The target is a D-alanyl carrier protein from Bacillota, which carries D-alanine for the modification of teichoic acids. A nanobody is modelled against a largely helical site where exposed hydrophobic side chains lie among polar and acidic ones.

Target sequence: MREKILDILCQVCGSEEIRENPDVELYETGLLDSFGTVQLLVAIEEELHMAIPISEIDREMWATPHKIIKFIEERR

Starting nanobody: QVQLQESGGGLVQAGGSLRLSCAASGNSRELRLLGWYRQAPGKEREFVAAISSSGITAYADSVKGRFTISRDNAKNTVYLQMNSLKPEDTAVYYCASYGRLYWGQGTQVTVSS

All structures and binding outcomes here are a model's in silico predictions, not measurements. Numbering runs sequentially along each chain rather than by an antibody scheme, and residues belong to the binder unless marked as the target's.

At the start, Leu33, Tyr37, Phe47, Ala50 and Arg100 gather around target Phe35. Tyr98 rests on target Gln39 and Val42, and Ile56 on target Val38, Leu41 and Ile54. Salt bridges link Arg29 and Arg32 to target Glu46, and Arg100 to target Asp33.

## Candidate 1

With proline in place of Ser28 and aspartate in place of Tyr98, predicted binding is much weaker. Ser28 in CDR1 has no lasting contact, whereas Tyr98 in CDR3 covers target Gln39 and Val42. The model cannot place the mutant reliably, so lost packing and a stiffened CDR1 both remain possible causes.

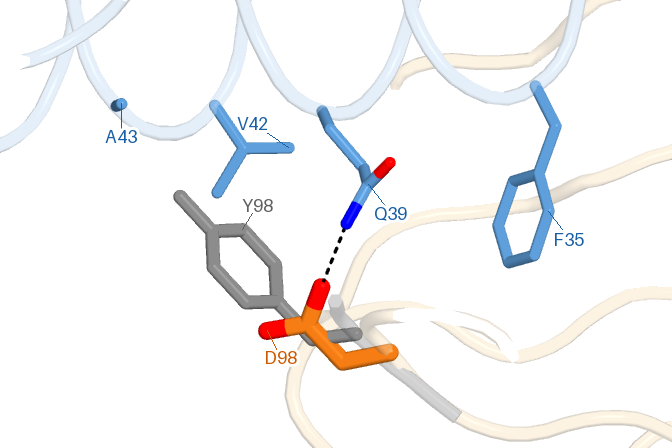
Aspartate (orange) in place of Tyr98 (gray), with target Phe35, Gln39 and Val42 (blue). Throughout, dashed lines are the polar contacts of just the one model drawn; some don't hold up in repeat predictions, and the text doesn't count them.

## Candidate 2

CDR1 receives asparagine in place of Arg32 and tyrosines in place of Leu33 and Leu34. The candidate ranks far lower, with no dependable binding geometry. Asparagine cannot keep the salt bridge to target Glu46, and tyrosine may be too bulky where Leu33 meets target Phe35, Val38 and Gln39.

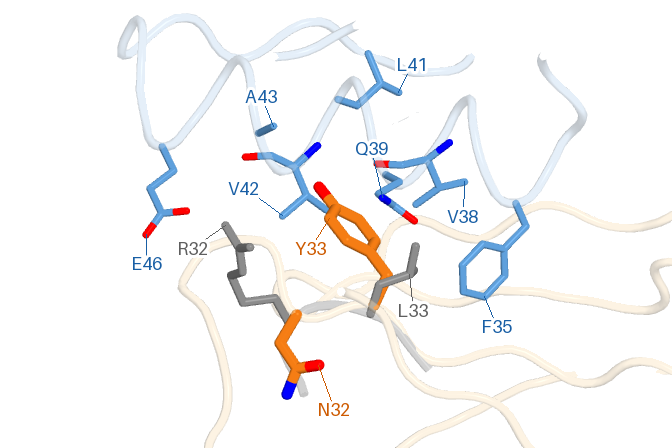
Tyr33 and Asn32, overlaid on the earlier pose near target Phe35, Val42 and Glu46.

## Candidate 3

Alanine in place of Gly35, threonine in place of Tyr98 and leucine in place of Arg100 underperform badly in silico. The new contacts are uncertain. Leucine lacks the charge that pairs with target Asp33, threonine offers less surface to target Val42, and alanine adds a methyl group close to target Phe35.

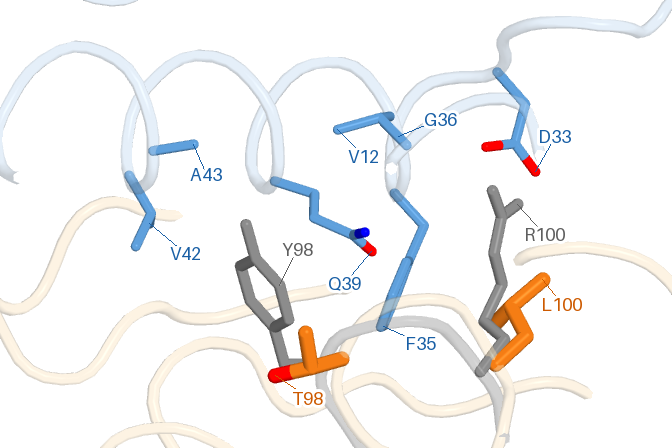
Leu100 and Thr98, overlaid on the earlier pose near target Asp33, Phe35 and Gln39.

## Candidate 4

This candidate has phenylalanine in place of Leu34, methionine in place of Gly35 and tryptophan in place of Tyr98, and is predicted to bind far worse. Leu34 and Gly35 only graze target Phe35, yet enlarging them along with Tyr98 yields no convincing complex. Crowding is a plausible reason.

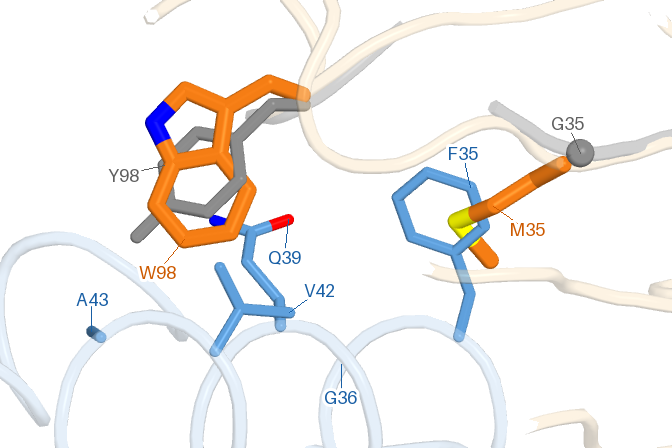
Trp98 and Met35, overlaid on the earlier pose near target Phe35, Gln39 and Val42.

## Candidate 5

Asparagine in place of Leu33 and arginine in place of Ser97 sharply weaken predicted binding. Leu33 lies against target Phe35, and Ser97 brushes it. An amide and a long, charged side chain may suit that nonpolar setting poorly, though the mutant's placement is too uncertain to tell.

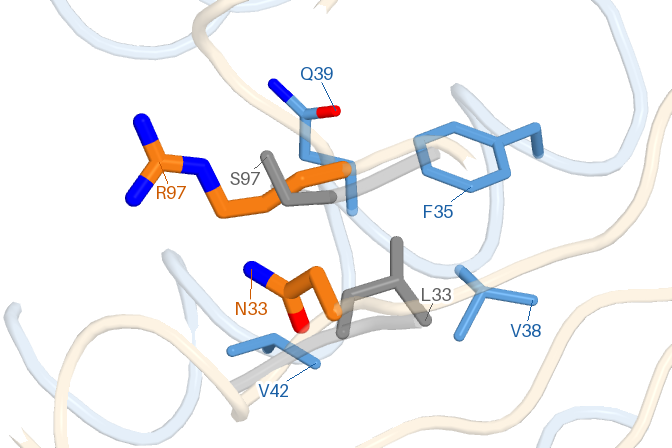
Asn33 and Arg97, overlaid on the earlier pose near target Phe35, Val38 and Gln39.

## Candidate 6

With tyrosines in place of Gly35 and Ser54, and methionine in place of Ile56, the design ranks far lower. No reliable complex emerges. Tyr35 may collide with target Phe35, while flexible methionine may fit the hydrophobic patch at target Val38, Leu41 and Ile54 less well. The starting nanobody remains the best design so far.

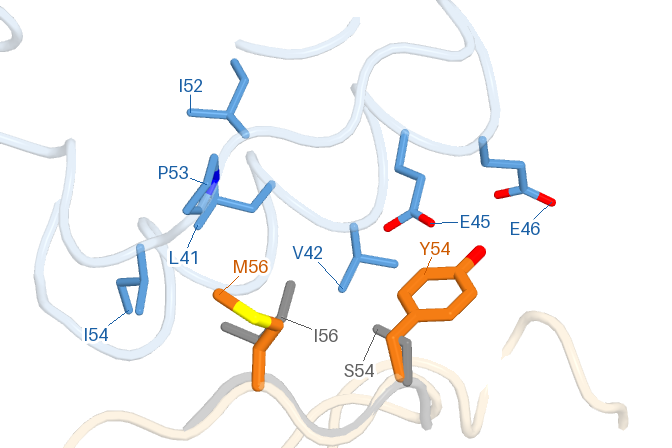
Met56 and Tyr54, overlaid on the earlier pose near target Leu41, Glu45 and Ile54.

## Candidate 7

Valine in place of Ala50 and arginine in place of Gly99 give stronger predicted binding, and both are carried forward. In CDR2, Val50 reaches target Val38 as well as Phe35. Arg99 loses glycine's backbone hydrogen bond to target Gln39, but the Tyr98 backbone and Arg100 now bond to that residue. Ala96 settles against target Phe35, while Ile56 leaves target Leu41. Either fuller packing or the rearranged CDR3 contacts could explain the gain.

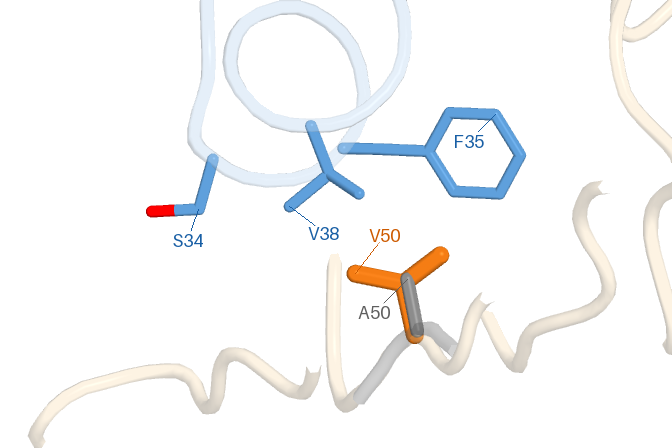
Valine in place of Ala50, with target Ser34, Phe35 and Val38.

## Candidate 8

Valine in place of Leu33, isoleucine in place of Val50 and phenylalanine in place of Ser52 are predicted to bind much worse. The original residues all lie near target Val38, so the larger CDR2 side chains may overfill that space. Without a trustworthy structure, this remains an inference.

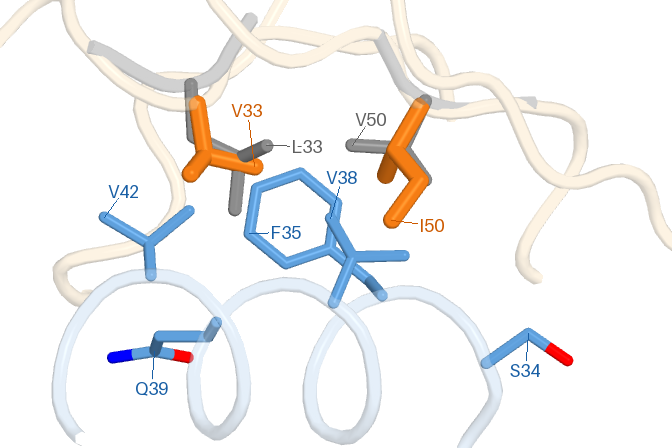
Ile50 and Val33, overlaid on the earlier pose near target Phe35, Val38 and Gln39.

## Candidate 9

Valine in place of Leu33 returns, now with glutamate in place of Tyr98 and tyrosine in place of Arg99. The candidate outperforms its parent in silico and becomes the best design so far.

Val33 keeps target Phe35 and Gln39 as neighbours and trades target Val38 for Val42. Glu98 makes little contact, and Arg100 loses its bond to target Gln39. Tyr99, however, lies against target Gln11, Val12 and Gln39, and its backbone hydrogen-bonds to the last. The new ring plausibly more than repays the loss of the old one.

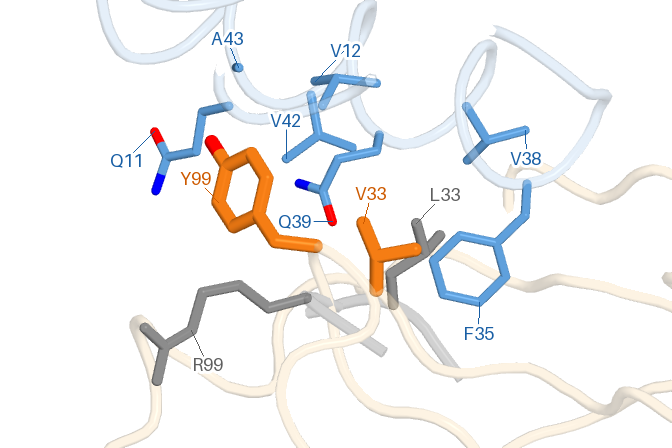
Valine in place of Leu33 and tyrosine in place of Arg99, with target Val12, Phe35 and Gln39.

## Candidate 10

Leucines in place of Ala58 and Tyr99 rank lower. Leu58 adds packing against target Ser34, Val38 and Ile54. Leu99 keeps the backbone bond to target Gln39 but no longer packs against it, and Arg100 loses a hydrogen bond to the backbone of target Val12. The CDR3 losses may outweigh the extra hydrophobic contact in CDR2.

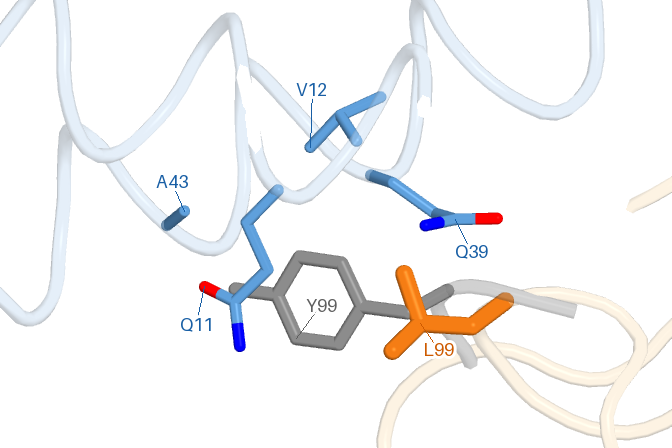
Leucine in place of Tyr99, with target Gln11, Val12 and Gln39.

## Candidate 11

Predicted binding is weaker with threonine in place of Ser53, serine in place of Ala58 and arginine in place of Leu101. Positions 53 and 101 make no lasting contact before or after, and position 58 only skims the target. The contacts do not explain this result.

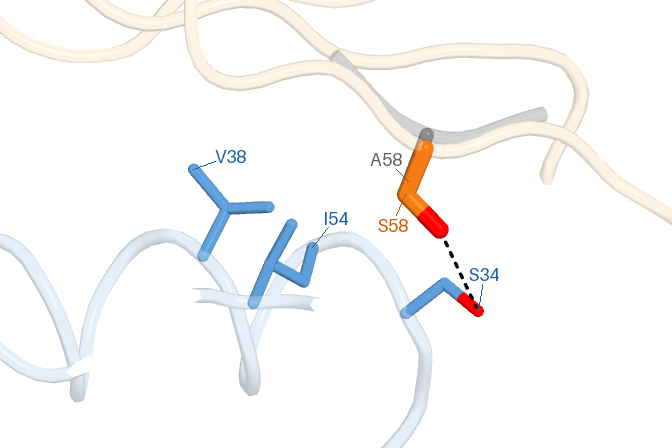
Serine in place of Ala58, with target Ser34, Val38 and Ile54.

## Candidate 12

Alanines in place of Arg29 and Val50, with serine in place of Ala58, underperform heavily in silico. Arg29 has already lost its hold on the target. Ala50 no longer reaches target Val38, and Arg100 loses both its packing against target Phe35 and its bond to target Val12. These losses may matter more than the contacts that Val33 gains with target Val38 and Ile56 with target Leu41.

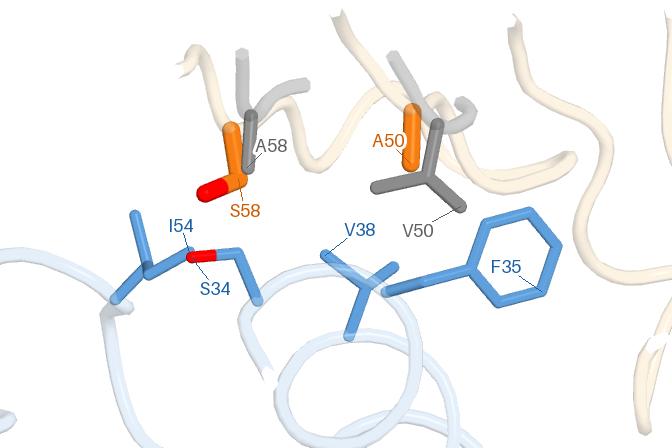
Alanine in place of Val50 and serine in place of Ala58, with target Phe35, Val38 and Ile54.

## Candidate 13

With leucine in place of Gly35, arginine in place of Ile56 and tyrosine in place of Arg100, the candidate ranks far lower. Its placement is unresolved, but each mutation is suspect. Leu35 adds bulk beside target Phe35, Arg56 brings charge to target Val38 and Ile54, and Tyr100 cannot form the salt bridge to target Asp33.

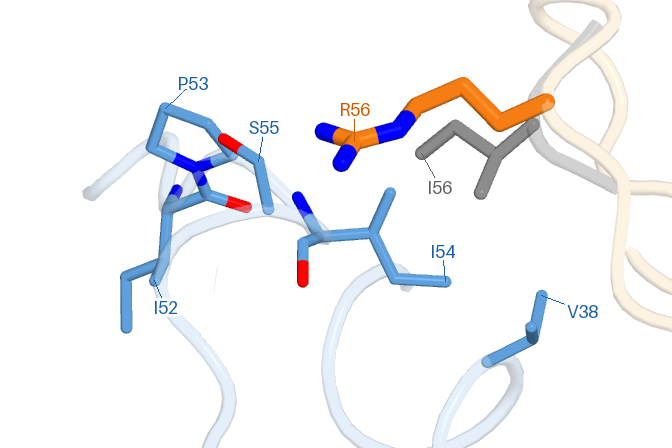
Arginine in place of Ile56, overlaid on the earlier pose near target Val38 and Ile54.

## Candidate 14

Glutamate in place of Gly35, aspartate in place of Glu98 and arginine in place of Tyr99 make predicted binding far weaker. The model finds no reliable arrangement. The ring against target Val12 is gone, although candidate 7 tolerates arginine there. Burying a carboxylate beside target Phe35 may be the greater problem.

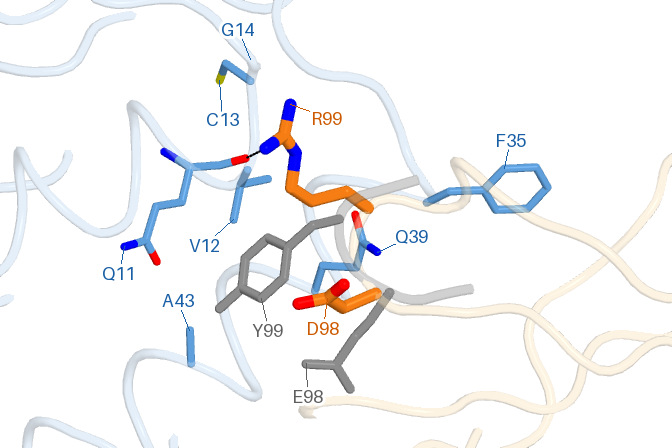
Arginine in place of Tyr99 and aspartate in place of Glu98, with target Val12, Phe35 and Gln39.

## Candidate 15

Carrying methionine in place of Leu34, isoleucine in place of Thr57 and serine in place of Ala58, this candidate is predicted to bind better and becomes the best design so far. The mutated positions still touch the target only lightly, but Glu98 gains a hydrogen bond to target Gln39. The benefit may be indirect, through loop positioning, and cannot be assigned to one mutation.

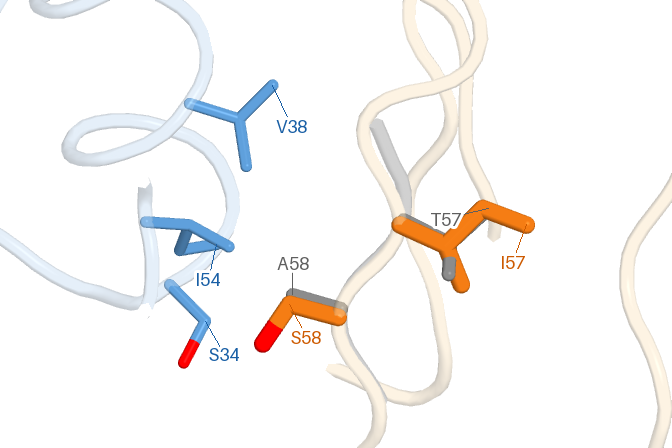
Serine in place of Ala58 and isoleucine in place of Thr57, with target Ser34, Val38 and Ile54.

## Candidate 16

Asparagine in place of Arg29, serine in place of Arg32 and alanine in place of Val50 rank higher, and all are kept. Ser32 gives up the salt bridge to target Glu46, CDR1 loosens from target Val42, and Ala50 loses target Val38. Tyr99 leaves target Gln11 and hydrogen-bonds to the backbone of target Leu31, while Arg100 releases target Val12. Tyr37 gains packing against target Asp33, and Ile56 against target Leu41.

The binder appears to shift toward the target loop containing Leu31 and Asp33. Since Ala50 also occurs in candidate 12, its effect may depend on the accompanying mutations.

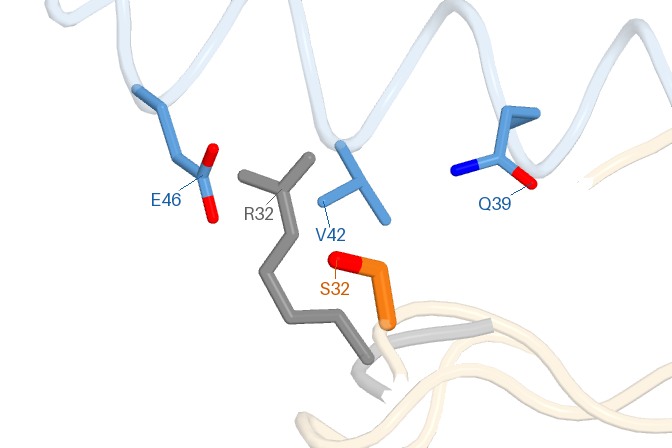
Serine in place of Arg32, with target Gln39, Val42 and Glu46.

## Candidate 17

Leucine in place of Ser28, arginine in place of Ser32 and threonine in place of Ser53 give much weaker predicted binding. Positions 28 and 53 make no lasting contact, while Arg32 recovers its salt bridge to target Glu46 and its packing against target Val42. However, Tyr37 loses packing against target Asp33, Ala96 leaves target Phe35, and Glu98 loses its hydrogen bond to target Gln39. A salt bridge at the edge may draw the binder away from better central contacts, though Arg32 is not tested alone.

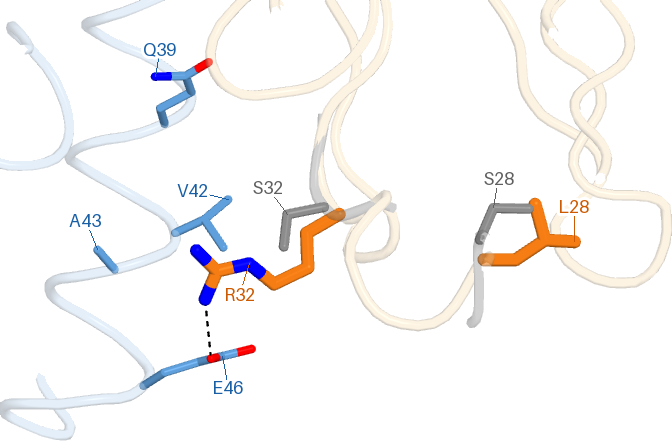
Arginine in place of Ser32 and leucine in place of Ser28, with target Gln39, Val42 and Glu46.

## What the predictions favor

Candidate 16 is the best design overall and is predicted to bind far better than the starting nanobody, with a confidently modelled interface.

Final sequence: QVQLQESGGGLVQAGGSLRLSCAASGNSNELSVMGWYRQAPGKEREFVAAISSSGIISYADSVKGRFTISRDNAKNTVYLQMNSLKPEDTAVYYCASEYRLYWGQGTQVTVSS

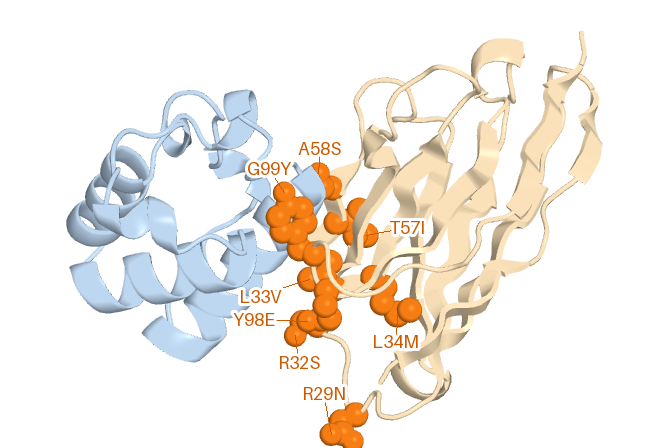
The final complex, with the target pale blue, the binder pale orange and side chains that differ from the start as orange spheres.

The predictions favor a hydrophobic enclosure for target Phe35, built from the framework aromatics Tyr37 and Phe47 and the compact Val33, Ala50 and Ala96. Ile56 extends this nonpolar surface over target Val38, Leu41 and Ile54.

Around that core, they favor side chains that can form hydrogen bonds. Tyr37 bonds to target Asp33, and Glu98 to target Gln39. Tyr99 combines broad aromatic packing, including against target Val12 and Phe35, with bonds to the backbone of target Leu31, Leu32 and Asp33, while its own backbone holds target Gln39. Arg100 ends up bonding to the backbone of target Gly30 and Leu31 rather than forming its original salt bridge.

The predictions argue against crowding the core or adding charge to it. Every candidate that replaces Gly35, Ile56 or Arg100 ranks far lower, although always alongside other mutations. At position 32, they lean toward a small polar residue over an arginine reaching for target Glu46.